Editing a minibinder against an Allomuricauda nuclear transport factor 2 family protein

Our target was a nuclear transport factor 2 family protein from Allomuricauda.

Target sequence: MGKIRISKQIILFIGVIAITSCASSTDQKQLDKEMVLQTLKKFDDAVIERDEATLNALTATNLSYGHSSGKIQEKAEFVDDVVNGSFQFVSITNDNQSVNISENVAIVRHILSADATNAGQPAKVHIGIIMVFQLDENDKMVLLARQAYRLPS

Starting binder: SELTLERIRRLAEEFAGAKSPPEGAQKFVEAIWPVVRNHEEMEEVLAVLRERFGFPEEHLELIRNAFDAV

Backbone model:
């Protein structure tokens, strides 16, 4: 009769171990296509609206922004050019879009068509695009790289 | 297919006759972008416009902006 007490202590000890092993493996945020496309739309809208705060929030500190000419800008030059430069996007359409996700990185490809002005002179843009988005250390999606390229004539 | 000094001279004259510097910049780039393929080559053309044809930096920047967009 006096040895049944040991079995209740063993059950409680097993229950505590099981709780501690389940809590630590699921905290990684995962990219999906909808998150990438929502971030892309916010980025394009911020370019059109010349929204400095949003452009800074949606771009990596080490941004590499390439034009179809081969000109490459770092973050500070890119943001200043969009906000204060003489070239201004009026509208953007992205066609033939693809999104490929690998871990915390997304690669977007599309054909960009835009109406723009260059110091008031109407201009049209029609270029191929690759964009690289990533989750940063705070689970915020930012643009890490963009390269534009000339389309075949 | 080759961009010659004489062709650059004619394009510089057309720029000077344009309705405005921004319009002139667009037409300049439309004429040369099939044969000037990258930023480095475009900067060489801009240097000719500066040194030989006296283009102010404001006009060179308009041309550069138009070229970066093609």
């Amino acid at each position: 009769m006096g040895k049944i007490r040991i079995s209740k202590q063993i059950i409680l000890f097993i229950g505590v171990i099981a709780i501690t092993s389940c809590a630590s493996s699921t905290d990684q945020k995962q990219l999906d296509k909808e998150m990438v496309l929502q971030t892309l739309k916010k980025f394009d809208d911020a370019v059109i609206e010349r929204d400095e705060a949003t452009l800074n929030a949606l771009t990596a500190t080490n941004l590499s922004y390439g034009h179809s000419s081969g000109k490459i800008q770092e973050k500070a030059e890119f943001v200043d050019d969009v906000v204060n430069g003489s070239f201004q996007f009026v509208s953007i359409t992205n066609d033939n879009q693809s999104v490929n996700i690998s871990e915390n990185v997304a690669i977007v490809r599309h054909i960009l068509s835009a109406d723009a002005t260059n110091a008031g002179q109407p201009a049209k843009v029609h270029i191929g695009i690759i964009m690289v988005f990533q989750l940063d250390e705070n689970d915020k999606m930012v643009l890490l790289a963009r390269q534009a390229y000339r389309l075949p004539s | 297919s080759e961009l010659t000094l004489e062709r650059i001279r004619r394009l510089a004259e057309e720029f000077a006759g344009a309705k405005s510097p921004p319009e002139g910049a667009q037409k300049f780039v439309e004429a040369i972008w099939p044969v000037v393929r990258n930023h480095e080559e475009m900067e060489e053309v801009l240097a000719v416009l500066r040194e030989r044809f006296g283009f102010p930096e404001e006009h060179l920047e308009l041309i550069r902006n138009a070229f970066d967009a093609v």

Every structure and every change in binding here was computed, and none was measured.

Mutant 1. We began with P22L/H39Y. The binder's Pro22 rested on target Ala119, while His39 lay against target Ser69 and shared a backbone hydrogen bond with it. Our model estimated that the pair diminished binding. Leu22 additionally reached target Asn118 and Gln121, and Tyr39 reached Gly70 and Lys71, but the binder's Glu23 lost Gln121. The larger side chains may have disturbed the fit, though we could not tell which mattered.

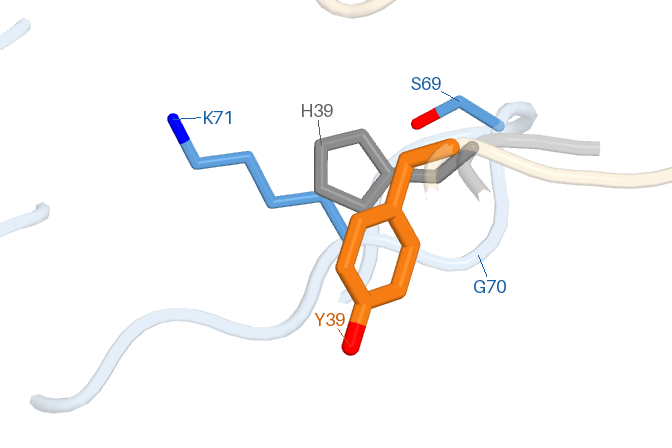
H39Y beside target Ser69, Gly70 and Lys71, with the old side chain gray, the new one orange and the target's residues blue. In every panel, a dashed line is a polar contact in that particular model; the text follows the consensus of the predictions, so the two can differ.

Mutant 2. Next came L62K/N65L, in the binder's fourth helix. Leu62 grazed target Asn118 and Ala119, and Asn65 hydrogen-bonded to target Ser86. When we introduced both edits, we saw looser predicted binding. Lys62 found no lasting partner, and Leu65 only brushed target Asn118. A leucine side chain cannot hydrogen-bond, so losing Ser86 may have contributed, but the lysine could also have been responsible.

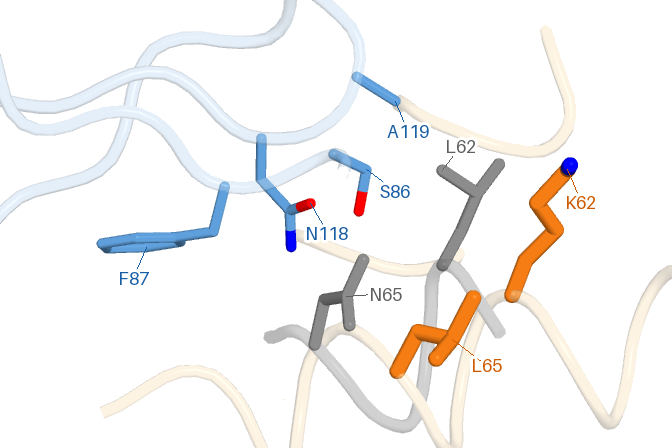
L62K/N65L with target Ser86, Phe87, Asn118 and Ala119.

Mutant 3. P22V/Q26T changed two residues of the second helix, which leaned on target Ala119 and Gln121, respectively. Applied to this binder, the pair was predicted to be detrimental to binding. Val22 kept Ala119, while Thr26 hardly reached Gln121. Both new residues branch close to the backbone, which helices tend to dislike, and that may have been the cost.

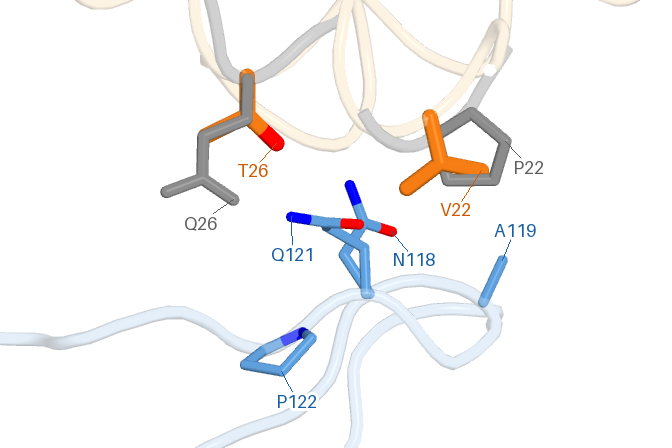
P22V/Q26T with target Asn118, Ala119, Gln121 and Pro122.

Mutant 4. Q26S then changed the binder's Gln26 alone, again at its contact with target Gln121. We introduced it and got no real shift in predicted binding. Serine, like threonine, scarcely reached Gln121. That contact therefore seemed dispensable, and its loss was unlikely to explain the previous result. The starting binder remained the best design so far.

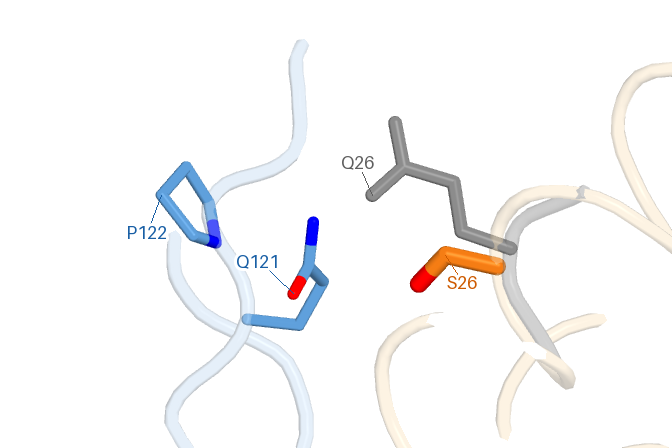
Q26S with target Gln121 and Pro122.

Mutant 5. L62D put a negative charge where the binder's Leu62 skimmed target Asn118 and Ala119. Our model estimated that this left binding about the same, and the edit was not kept. Asp62 made no persistent contact, suggesting that the leucine's light touch had been worth little.

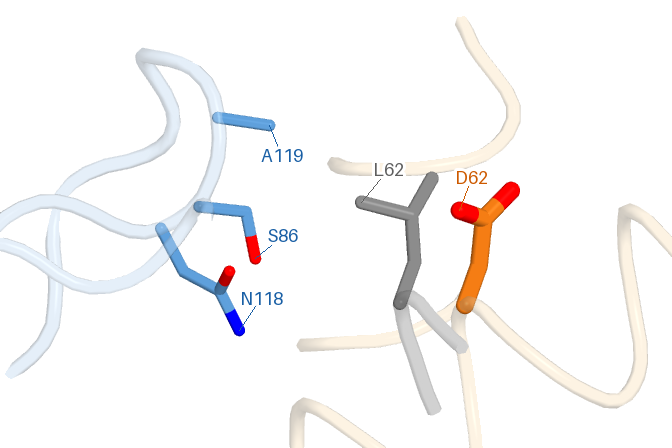
L62D with target Ser86, Asn118 and Ala119.

Mutant 6. D68V replaced the binder's Asp68, which hydrogen-bonded to target Ser69 and lay against Lys71. With valine in place, predicted binding held steady, so we stayed with aspartate. Val68 gave up the Ser69 bond, but it kept Lys71, settled against target His67 and bonded to it through the backbone. The gains and the loss may have cancelled.

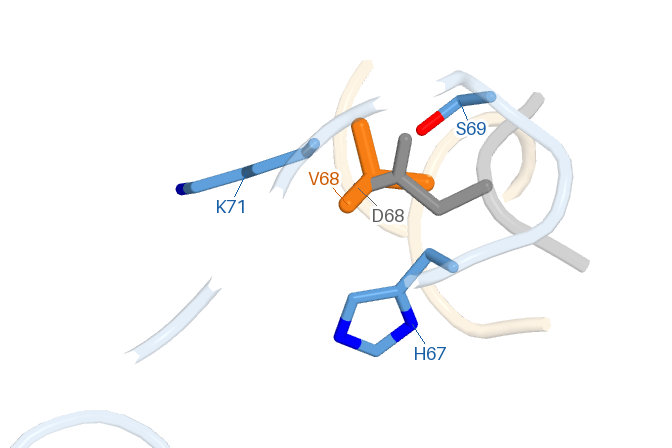
D68V with target His67, Ser69 and Lys71.

Mutant 7. N38Q added one carbon to Asn38, a binder loop residue that only brushed target Ser69. This edit was predicted to be highly detrimental to binding. Gln38 brushed Ser69 just as lightly, but elsewhere the binder's Glu23 and Gln26 lost target Gln121, while Leu62 closed in on Asn118 and Ala119. Asparagine often shapes the turn into a helix, so replacing it may have altered how the binder sat.

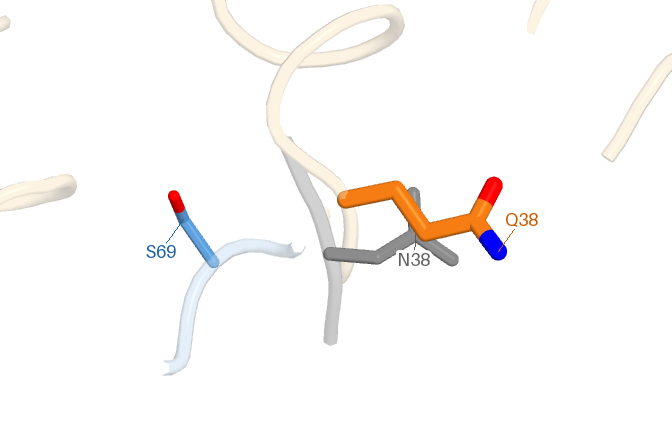
N38Q with target Ser69.

Mutant 8. L62K/D68I changed the binder leucine near target Asn118 and Ala119, along with the aspartate that met Ser69 and Lys71. We introduced the pair and got a steep decline in predicted binding. The model could no longer place the binder reliably, leaving no contacts to interpret. Lys62 had now appeared in two unfavorable pairs, but it was never tested alone.

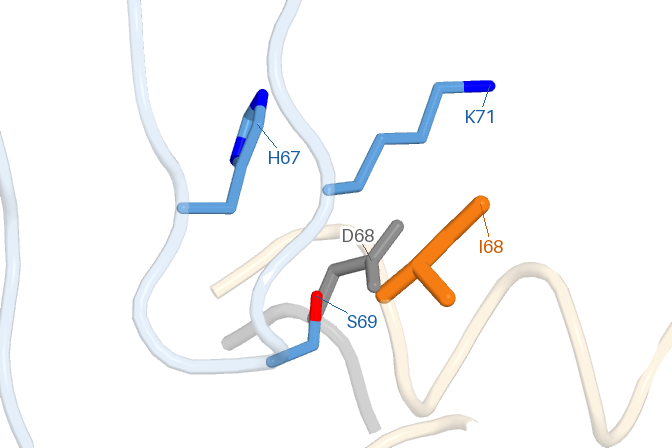
D68I with target His67, Ser69 and Lys71.

Mutant 9. H39Q returned to the binder's His39, which sat on target Ser69 and bonded to it backbone to backbone. Our model estimated that the edit boosted binding. Gln39 preserved both interactions, lay against target Lys71 and hydrogen-bonded to that residue's backbone. A slender, flexible side chain ending in an amide probably suited this exposed stretch of strand. This became the best design so far, and we carried Gln39 forward.

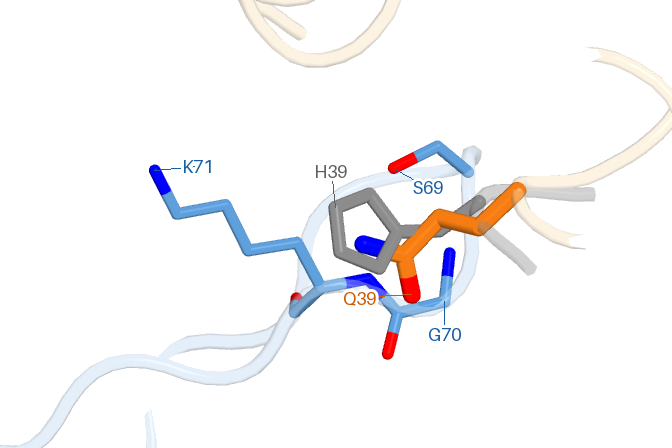
H39Q with target Ser69, Gly70 and Lys71.

Mutant 10. On that background came E23Q/N65K. The binder's Glu23 rested on target Gln121, and Asn65 by now had no regular partner. When we introduced the pair, predicted binding stayed level, and neither edit was retained. Gln23 added a hydrogen bond to Gln121, while Lys65 remained unengaged. An extra bond thus did not guarantee a gain.

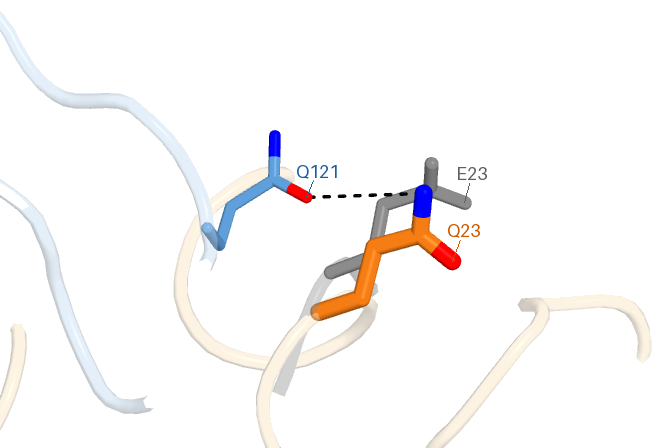
E23Q with target Gln121.

Mutant 11. A47E/L62A altered the third and fourth helices, at residues with no consistent target contact in the best design so far. Applied to this binder, the pair was predicted to be neutral for binding, and it was set aside. Neither Glu47 nor Ala62 engaged the target, which probably explained the indifference.

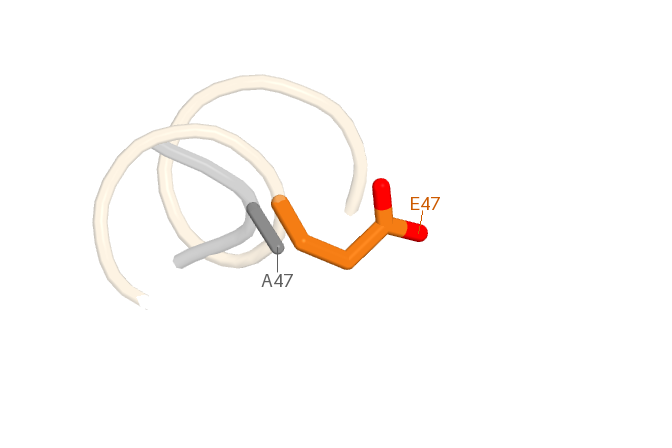
A47E, with no target residue close enough to be drawn.

Mutant 12. In E30Q/A69T, the binder's Glu30 had no stable partner, whereas Ala69 sat on target Phe87 and bonded through its backbone to His67. We introduced the pair and got a decline in predicted binding. Gln30 stayed unengaged. Thr69 kept Phe87 but lost the His67 bond, and the binder's neighboring Val70 came off Phe87. Threonine may have crowded this spot, although the two edits were not separated.

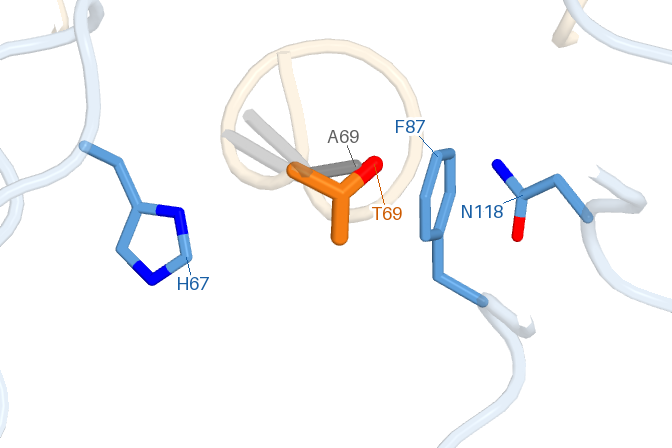
A69T with target His67, Phe87 and Asn118.

Mutant 13. E23Q/L62A recombined two earlier edits, replacing the binder's Glu23, which lay on target Gln121, and its unengaged Leu62. Our model estimated that this combination strengthened binding. Gln23 kept Gln121 and hydrogen-bonded to the backbone of target Ala119, while Ala62 stayed clear. The binder's Gln26 also gained target Asn118, and Lys27 gained Gln121, suggesting a snugger second helix. Each edit had appeared in a neutral pair, so neither could take sole credit. Both went into the best design so far.

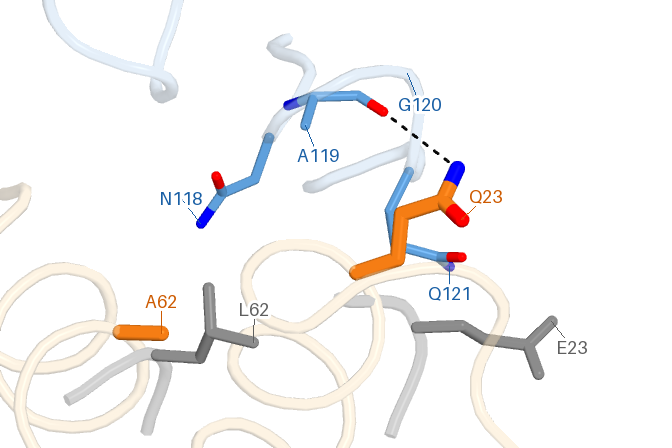
E23Q/L62A with target Asn118, Ala119, Gly120 and Gln121.

Mutant 14. Then came E30D/N65K. The binder's Glu30 now grazed target Pro122 and Ala123, and Asn65 still lacked a steady contact. When we introduced both edits, we saw tighter predicted binding. Asp30 merely skimmed Pro122 and Lys65 found no partner, so the contacts did not explain the gain. We carried both edits forward.

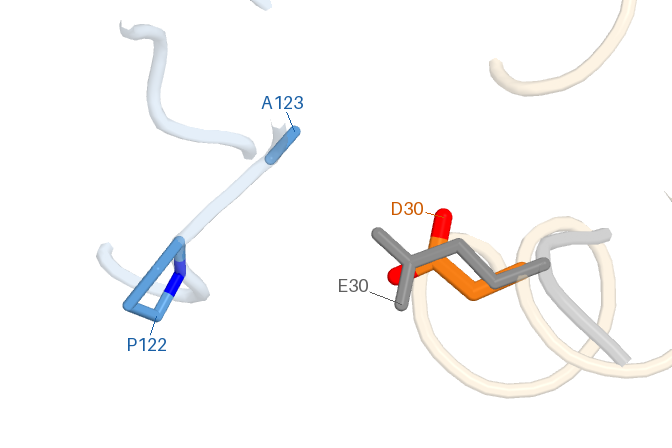
E30D with target Pro122 and Ala123.

Mutant 15. N38H/V70E changed the binder's Asn38, lightly touching target Ser69, and its terminal Val70. That valine nestled against target Phe87, Val125 and Ile127, with backbone bonds to Ser68 and Arg146. The pair was predicted to be severely detrimental to binding. His38 still brushed Ser69, but the binder shifted. Glu70 left Val125, Ile127 and Ser68, bonded to target His67 and came near the like-charged Asp81. The binder's Lys65 formed a salt bridge with Asp81, while Pro22 and Gln23 lost their hold on target Ala119. A charge probably suited valine's hydrophobic site poorly, yet replacing Asn38 had already been costly on its own.

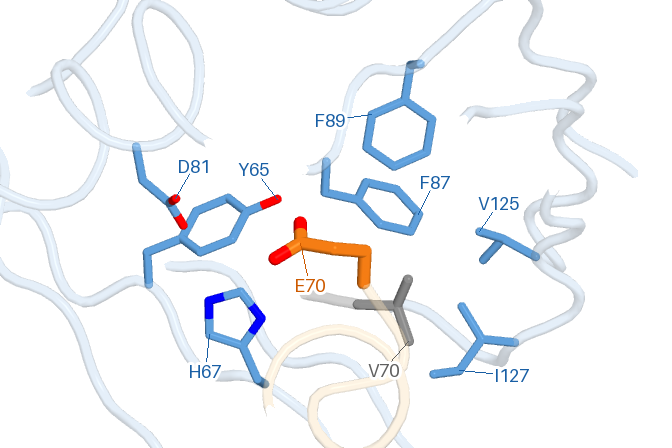
V70E with target Tyr65, His67, Asp81, Phe87, Phe89, Val125 and Ile127.

Mutant 16. K27I/D30T replaced the binder's Lys27, resting on target Gln121, and Asp30, at the edge of Pro122. We introduced them and got essentially no shift in predicted binding, so neither was kept. Ile27 maintained the Gln121 contact, Thr30 drew clear, and the binder's Val70 lost its bond to target Ser68. The lysine's charge apparently was not essential.

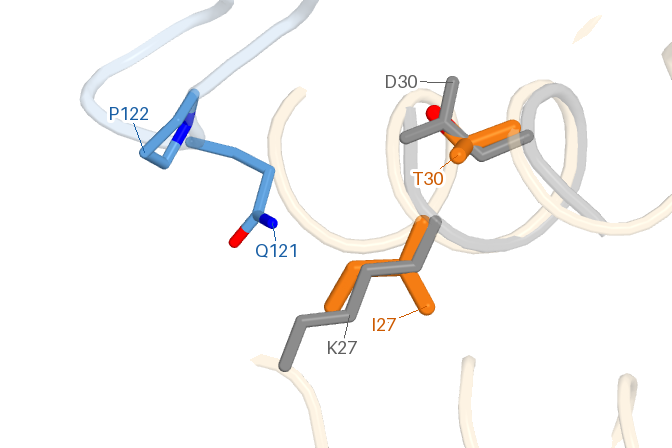
K27I/D30T with target Gln121 and Pro122.

Mutant 17. P22E/K27A changed the binder's Pro22, now against target Ser86 and Ala119, and Lys27, against Gln121. Our model estimated that the pair did not appreciably change binding, and we left it behind. Glu22 kept both contacts, Ala27 hardly reached Gln121, and the binder's Gln23 no longer lay against Ala119. This edge of the interface seemed fairly forgiving.

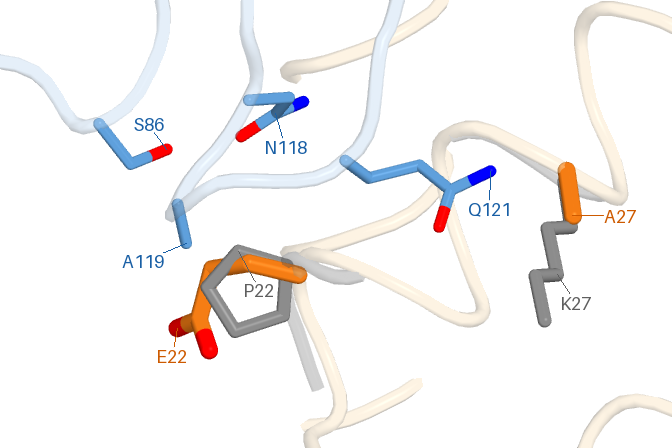
P22E/K27A with target Ser86, Asn118, Ala119 and Gln121.

Mutant 18. Q39M replaced the binder's Gln39, which stretched along target Ser69, Gly70 and Lys71 and hydrogen-bonded to the backbones of Ser69 and Lys71. When we introduced methionine, we saw looser predicted binding. Met39 only rested on Ser69, and both bonds were gone. Methionine has similar reach but no amide, supporting the idea that glutamine's polar tip was what helped.

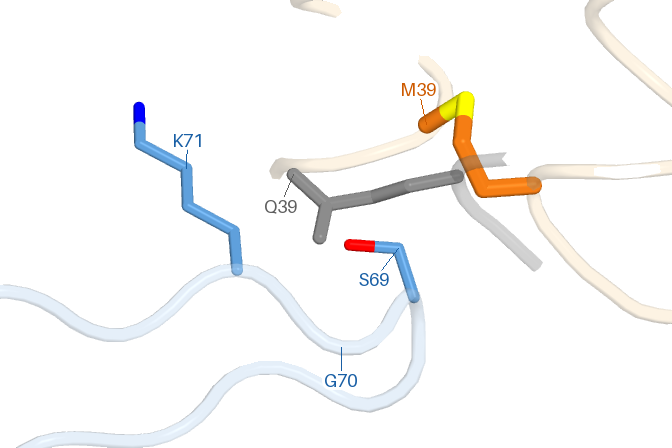
Q39M with target Ser69, Gly70 and Lys71.

The best design overall was mutant 14, carrying E23Q/E30D/H39Q/L62A/N65K. It was predicted to bind far better than the starting binder, with a confidently modelled interface.

Final binder: SELTLERIRRLAEEFAGAKSPPQGAQKFVDAIWPVVRNQEEMEEVLAVLRERFGFPEEHLEAIRKAFDAV

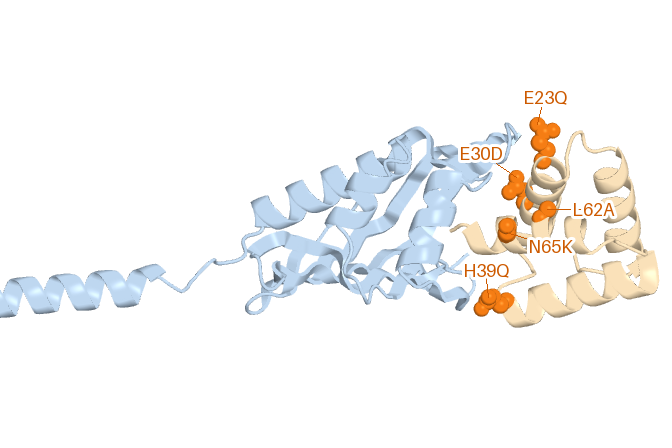
The whole final complex, with the target pale blue, the binder pale orange and the side chains that differ from the start as orange spheres.

So what did this target want? Along target Ser69 to Lys71, the predictions favored glutamine at binder position 39, able to hydrogen-bond to the backbone, over histidine or methionine. Next door they favored keeping Asn38, since both mutants that replaced it fared far worse despite its faint contact.

At the binder's tail, the predictions favored small Ala69 on target Phe87 and hydrophobic Val70 against Phe87, Val125 and Ile127. They argued against threonine at 69 and glutamate at 70, though each was tested only in a pair. Binder position 68 accepted aspartate or valine, whereas isoleucine paired with Lys62 left no reliable fit.

Along target Asn118 to Gln121, the predictions favored the binder's Gln23 together with a small Ala62. Positions 26 and 27 tolerated smaller side chains, and 22 tolerated glutamate, while pairs with leucine or valine at 22 did worse. Asp30 and Lys65 were favored together, for no visible reason. The binder's Trp33, Val36 and Arg37 met target Arg150, and its Phe67 met Ser69, but these were never edited, so their preferences remained unknown.